A tryptophan sits in a loop of the DUF7768 domain-containing protein from Eubacteriales, beside a helix bearing both nonpolar and acidic side chains. This patch is the target site for a 93-residue minibinder. Every structure here is a computed model, and every effect on binding is predicted from those models, not measured.

Target sequence: MKRVYICAPLSDNPNQDVIEAVRFGEYAMKECCAAPVVPHFHILMVNPKNDKETEQRKLANFSFLWMVDELWVFGDSWTDEMMEEISRAEMLKIPIKYHSDNKVKSILKKYGGILNEQCYK

Starting binder: SELAELRREAQELAAEATRGLSPELAEFAARFADRALERFVEHKPMAELEELVKAYRKEKLPKIADEKERKELRKALRKLASFIYREGKARLQ

Co-folded model of the target and the binder:
Amino acid sequence: MKRVYICAPLSDNPNQDVIEAVRFGEYAMKECCAAPVVPHFHILMVNPKNDKETEQRKLANFSFLWMVDELWVFGDSWTDEMMEEISRAEMLKIPIKYHSDNKVKSILKKYGGILNEQCYK
Amino acid sequence: SELAELRREAQELAAEATRGLSPELAEFAARFADRALERFVEHKPMAELEELVKAYRKEKLPKIADEKERKELRKALRKLASFIYREGKARLQ
């Protein structure tokens, strides 16, 4: 099973962004039969107003990046952190795949997250 | 050419991202867009664009007194760099 790191926005209003990132992980798991790493949930483990804790969270996110097979980038509006993740993936020679938000959301809505038949094999 | 079209699109994005800011800041963003596209064509890796964003932010942000203008320009430079990288990789490579 291919391991994929979910690279998606995490902004000043992180709760909505975490929910959206979980949706991208659902797409990876159910539609693509991939094992998603969704680093966004780490924001729930720190005080986002504390700069030291925020830096430690970013280090934790990056420590998972080396263990994945691909970096999957979602959306057209990339944050500074997303750009750092893309830069790091380039340095580690991890393949980068780009996904359209509209296509992903359409597939999730249409199937209701139905598991791809190939995932049983 | 795709480069010429991408340059026009980057200039349009610069203008939109700095709408409501002073003409000086709009021009600064437009110059960044040209420089970032030039850097992408010559070197291509995201790390080069990240360094350029950092350099342009360091050059201008401390000179802006208004907090809202500082935040908007900060975001505009990131939007331009990400647009140029994403579209450049898709259309020029």
């Amino acid at each position: 099973m291919k391991r994929v790191y979910i690279c998606a926005p995490l902004s000043d209003n992180p709760n909505q962004d975490v929910i959206e990132a979980v949706r991208f992980g659902e797409y990876a798991m159910k539609e693509c039969c991939a094992a998603p790493v969704v680093p966004h949930f780490h924001i729930l483990m720190v005080n986002p107003k504390n700069d030291k804790e925020t830096e430690q969270r970013k280090l934790a996110n990056f420590s998972f990046l080396w263990m994945v097979d691909e970096l999957w980038v979602f959306g057209d509006s990339w944050t500074d952190e997303m750009m750092e993740e893309i830069s790091r993936a380039e340095m580690l020679k991890i393949p980068i795949k780009y996904h359209s938000d509209n296509k992903v959301k359409s597939i999730l809505k249409k199937y209701g997250g139905i598991l791809n038949e190939q995932c049983y094999k | 050419s795709e480069l010429a079209e991408l340059r026009r699109e980057a200039q349009e994005l610069a203008a939109e991202a700095t709408r409501g800011l002073s003409p000086e800041l709009a021009e600064f963003a437009a110059r960044f867009a040209d420089r970032a596209l030039e850097r992408f064509v010559e070197h291509k890796p995201m790390a080069e664009l990240e360094e350029l964003v950092k350099a342009y932010r360091k050059e201008k942000l401390p000179k802006i007194a208004d907090e809202k203008e500082r935040k908007e320009l900060r975001k505009a430079l990131r939007k331009l760099a990400s647009f140029i990288y994403r579209e450049g990789k898709a259309r020029l490579q």

The tryptophan is target W78, and the binder faces it with helices 3 and 4. Each candidate makes replacements in the parent, meaning the best binder so far.

In helix 4, binder R86 rests against target W78 and forms a salt bridge with D76, while binder K89 grazes target E90 and Y98. What is the binding outcome of R86L with K89E? A large predicted reduction. No reliable bound arrangement emerges. Removing positive charges and adding a negative one plausibly suits this acidic site poorly.

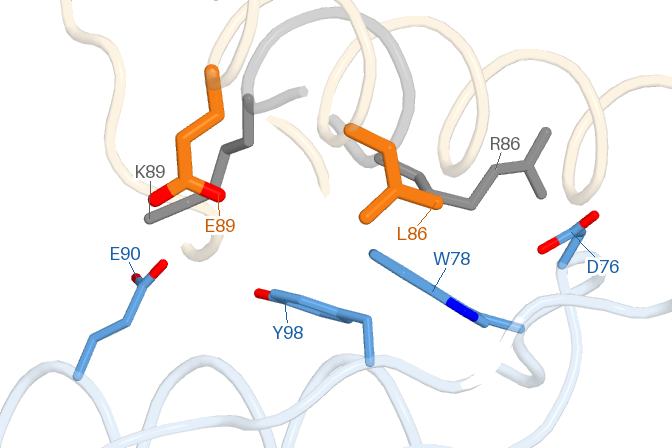
R86L and K89E near target D76, W78, E90 and Y98, with old side chains gray, new ones orange and target residues blue. The close-ups each come from a single predicted structure, whose polar contacts are dashed; some don't hold up in repeat predictions, and the text doesn't count them.

Binder P45, in a loop, brushes target E90, and A81 in helix 4 meets target M83. Is P45T with A81L better, worse or a tie? Better, by prediction, and it becomes the parent. Both new residues keep the same partners, while binder V53 gains contact with target M83 and binder E50 shifts its hydrogen bond to target S87. Closer packing may help, but neither replacement can be credited alone.

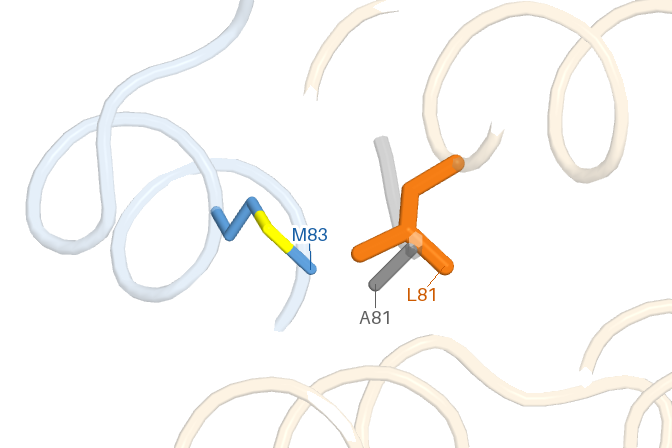
A81L beside target M83.

Binder R57 in helix 3 forms a salt bridge with target D80. What is the likely effect of R57S? A predicted gain in binding, so it is carried forward. The serine makes no lasting target contact, but binder L81 now reaches target W78. Binder R78 already pairs with D80, so dropping the second arginine may let the helices settle more comfortably.

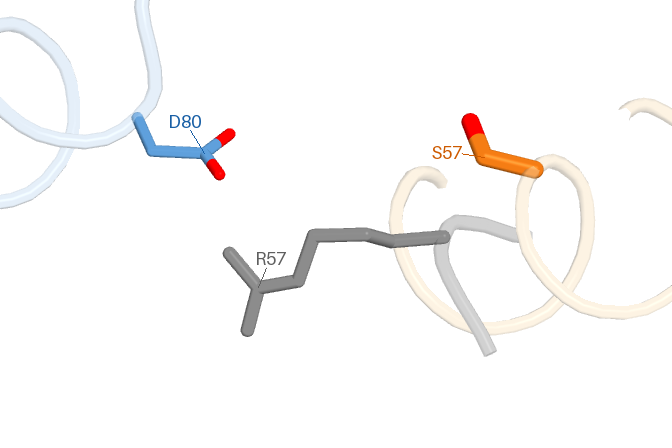
R57S near target D80.

In helix 4, binder Y85 lies against target W78 and I86 and hydrogen-bonds to E90, while binder R86 now touches target Y98. How does Y85N with R86I rate? Very harmful, the prediction says. The binder finds no dependable placement, perhaps because asparagine cannot cover the nonpolar surface that the tyrosine ring does.

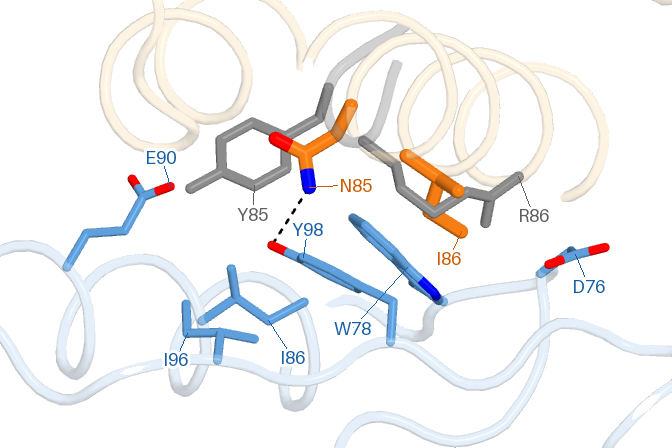
Y85N and R86I near target W78, I86, E90 and Y98.

Binder T45 skims target E90, and R78 in helix 4 runs along target S77, W78 and T79 and pairs with D80. What comes of T45S with R78E? A steep drop in predicted binding. The modelled complex is uncertain, but glutamate would be expected to repel the aspartate that arginine attracts.

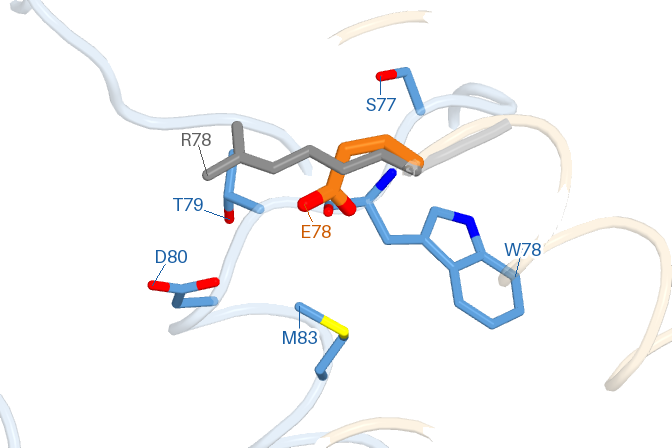
R78E, laid onto the parent's pose, near target S77, W78, T79 and D80.

Binder M46 in helix 3 nestles among target W78, M83, I86 and S87, its backbone hydrogen-bonded to E90. Binder R86 touches target Y98. Which tag fits M46W with R86I: better, worse or tie? Far worse, as computed. The new tryptophan keeps those neighbors and bonds to S87 but loses the E90 bond, and the isoleucine touches target W78 and Y98. Binder L81 parts from W78, suggesting that added bulk disturbs the fit.

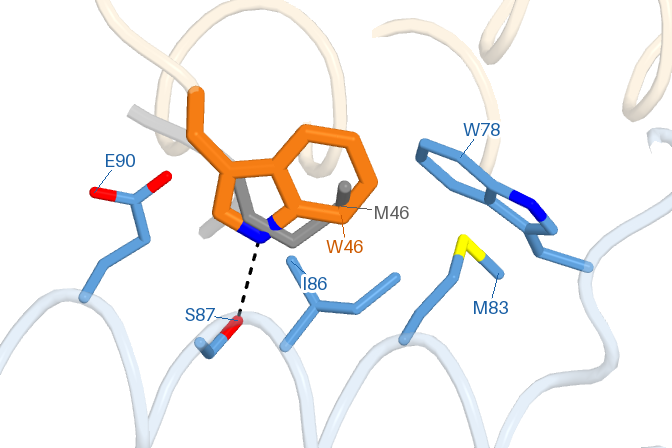
M46W among target W78, M83, I86, S87 and E90.

Binder L81 covers target W78 and M83, while its neighbor S82 touches W78 and hydrogen-bonds to the backbone of target D76. What are L81K and S82E likely to do? Cause a large loss in predicted binding. No convincing complex forms, possibly because charged groups are costly to bury against a tryptophan and a methionine.

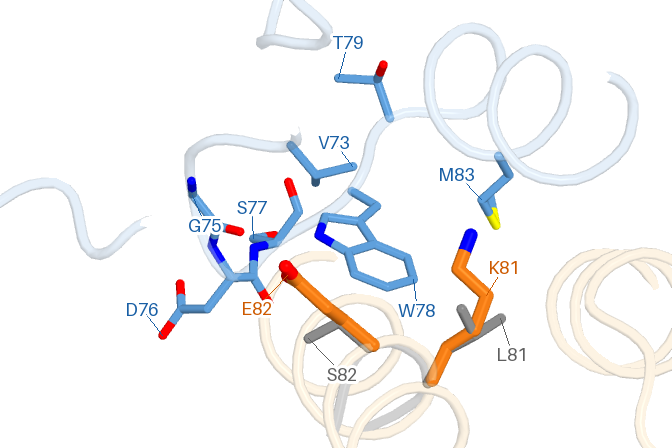
L81K and S82E, laid onto the parent's pose, near target D76, W78 and M83.

Binder M46 sits between target W78 and the adjoining helix, and binder R86 leans on target Y98. How should M46F with R86L be rated? Harmful, by prediction. Phenylalanine keeps the packing partners without the backbone bond to target E90, and leucine touches W78 and Y98. Binder Y85 loses target I86, and binder K89 loses a salt bridge to E90. The rigid ring may displace its neighbors.

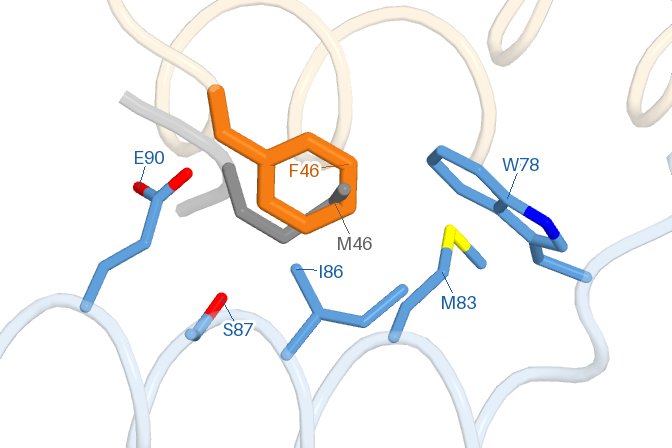
M46F among target W78, M83, I86, S87 and E90.

In helix 4, binder K75 only just reaches target S77, and binder F83 has no consistent target contact. What is the outcome of K75G with F83L? A predicted improvement, and both enter the parent. Glycine and leucine engage the target as little as their predecessors, so the contacts do not explain the gain.

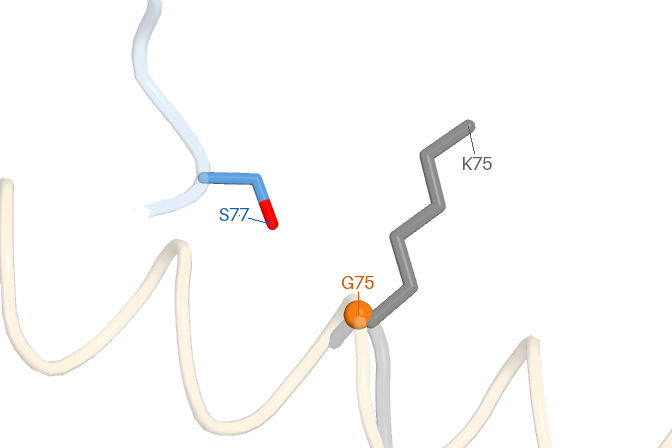
K75G near target S77.

Binder R78 pairs with target D80, and binder S82 bonds to the backbone of target D76. Is R78N with S82A better, worse or level? Worse in the model. Asparagine bonds to the backbone of target W78 and touches M83, and alanine stays against W78. These contacts apparently fail to repay the lost salt bridge and serine hydrogen bond.

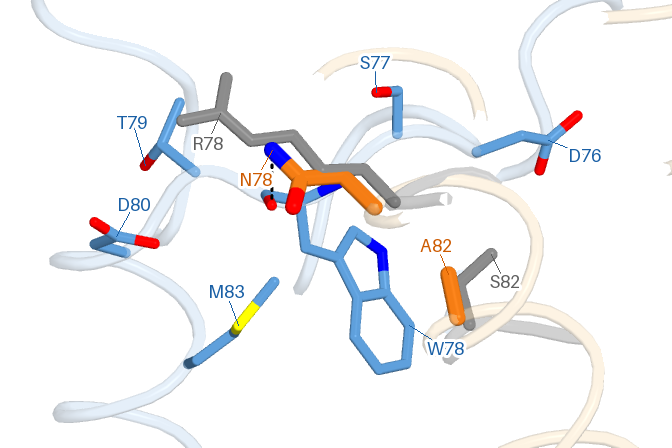
R78N and S82A near target D76, W78, D80 and M83.

Binder M46 contacts the target helix at M83, I86 and S87, while binder R78 follows the target loop to D80. What effect should M46Y with R78V have? A heavy loss of binding is predicted. There is no trustworthy pose to inspect, though crowding by the ring and loss of the salt bridge could both contribute.

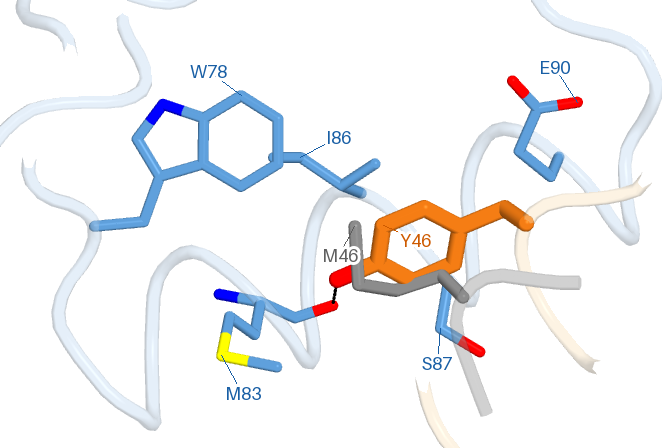
M46Y among target W78, M83, I86, S87 and E90.

Binder A47 in helix 3 lightly touches target S87 and E90, and binder Y85 spans target W78, I86 and E90. How does A47L with Y85I rate for binding? Severely harmful, as modelled. The binder's position is unresolved. Isoleucine lacks tyrosine's flat ring and hydroxyl, and leucine may need more room than alanine leaves.

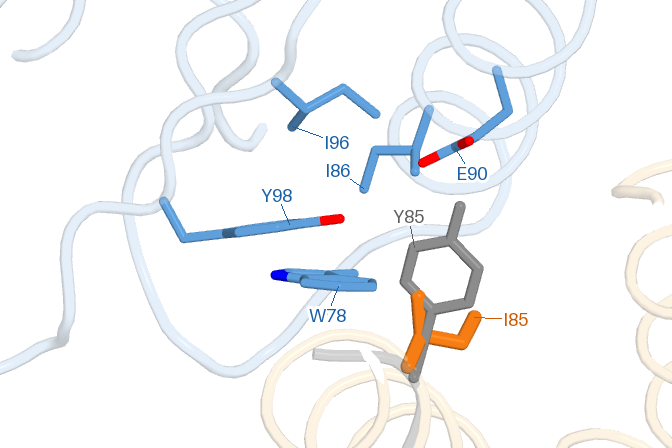
Y85I near target W78, I86, E90 and Y98.

Binder R78 and S82 both lie against target W78, with polar links to D80 and D76 respectively. What results from R78M with S82Q? A sharp reduction in expected binding. No bound arrangement is clearly supported. Methionine cannot form the salt bridge, and glutamine may be too long for the serine's place against the loop.

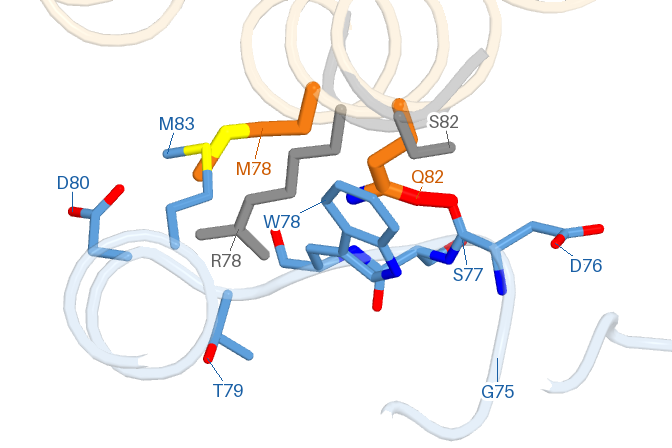
R78M and S82Q near target D76, S77, W78 and D80.

Binder E50 in helix 3 touches target M83 and sits near the like charge of E84, while binder R86 meets target Y98. Does E50K with R86W come out better, worse or tied? Much worse, by prediction. The model offers no secure placement. Lysine ought to relieve the repulsion, so the bulky tryptophan is a suspect, though the pair cannot be separated.

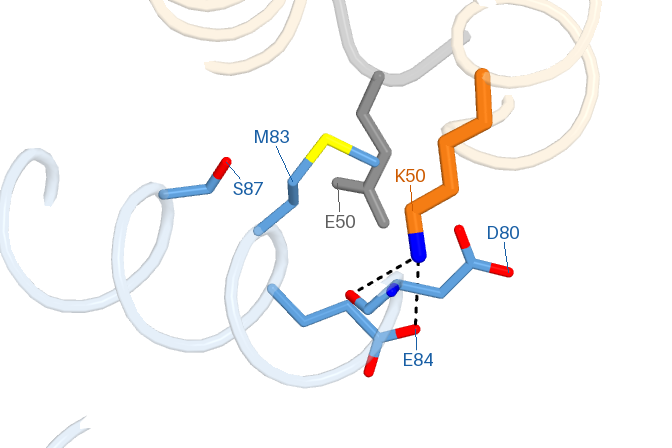
E50K near target D80, M83, E84 and S87.

Binder L81 rests on target W78 and M83. What is the likely effect of reverting it with L81A? No real change is predicted, and the parent keeps leucine. Alanine scarcely reaches M83, but binder R78 now contacts that methionine and may compensate. Leucine seems dispensable in this background.

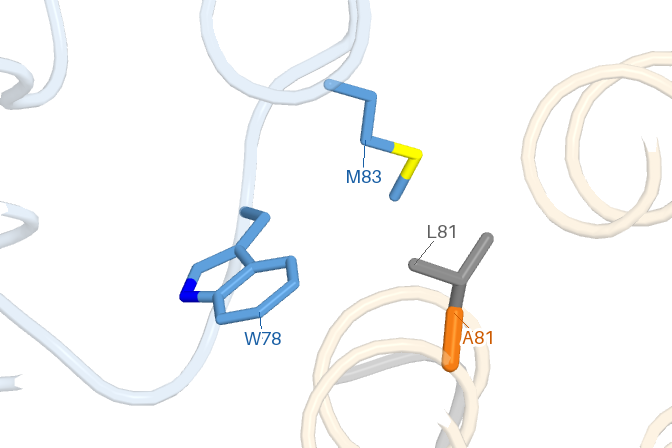
L81A beside target W78 and M83.

Binder M46 fits among target W78, M83, I86 and S87 and bonds through its backbone to E90. How does M46F rate on its own? Harmful to predicted binding. The ring keeps the packing partners, but the backbone bond disappears, and binder Y85 again loses target I86 despite gaining a hydrogen bond to E90. With the replacement isolated, flexible methionine appears to fit better than a rigid ring.

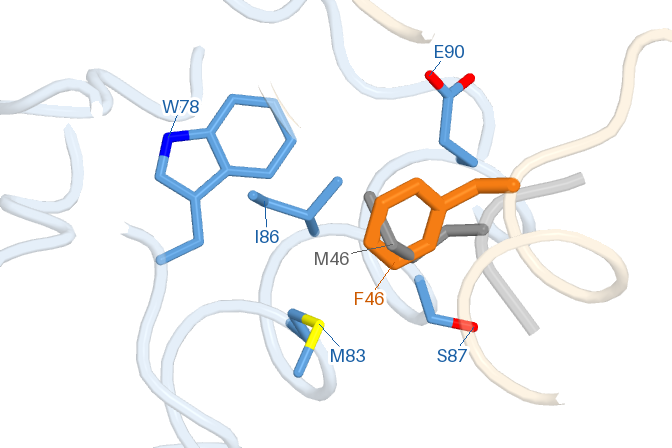
M46F near target W78, M83, I86, S87 and E90.

Binder E50 lies on target M83 close to acidic E84, and binder K89 forms a salt bridge with target E90. What is the binding outcome of E50A with K89R? A computed improvement, and both are kept. Alanine retains the M83 contact without the like charge. Arginine only grazes target E90 and Y98, while binder Y85 gains a hydrogen bond to E90. Relief of repulsion is a plausible reason, although neither replacement is tested alone.

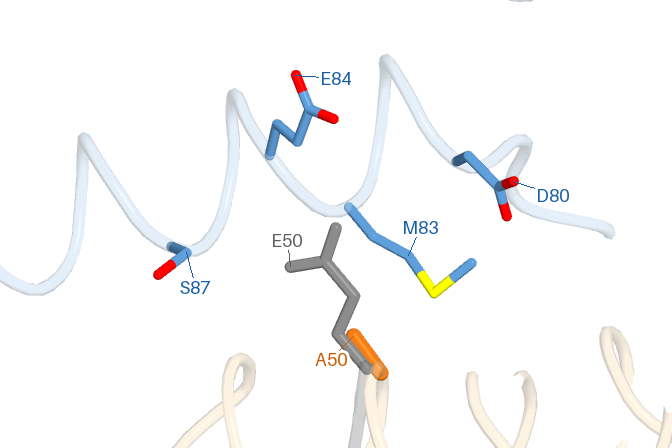
E50A near target D80, M83, E84 and S87.

This last candidate is the best overall. It carries P45T, E50A, R57S, K75G, A81L, F83L and K89R, has a confidently modelled interface, and is predicted to bind far better than the starting design.

Final binder: SELAELRREAQELAAEATRGLSPELAEFAARFADRALERFVEHKTMAELAELVKAYSKEKLPKIADEKERKELRGALRKLLSLIYREGRARLQ

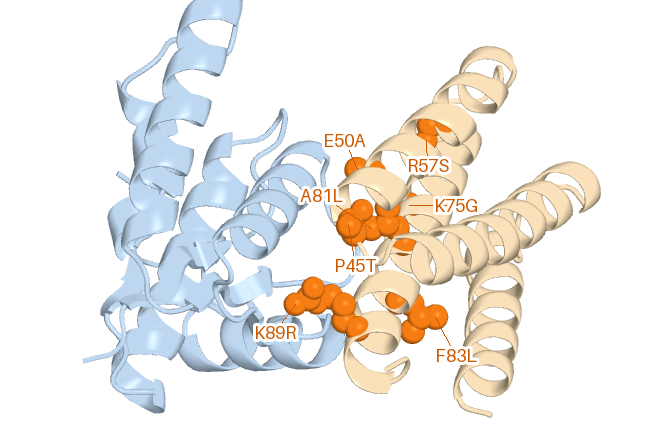
The final complex, with the target pale blue, the binder pale orange and side chains that differ from the start as orange spheres.

The predictions favor a binder that covers target W78, M83 and I86 and makes polar links to the acidic residues around them. On the binder, that means a flexible methionine at 46, a tyrosine at 85 to pack and bond to target E90, an arginine at 78 to pair with target D80, and a small serine at 82 to reach the backbone of target D76. Only the methionine is supported by a single replacement, while the others are inferred from pairs.

Binder A50, V53 and L81 complete the nonpolar cover of target M83, with alanine serving about as well at 81. At the rim, binder K79 pairs with target D101, and binder R86 rests on target Y98. Every candidate that replaces R86 fares worse, though always alongside another change. The predictions argue against aromatic rings at 46, long side chains at 82 and new negative charges facing the site. They also show that a salt bridge need not be worth keeping, since the design improves when R57 gives one up.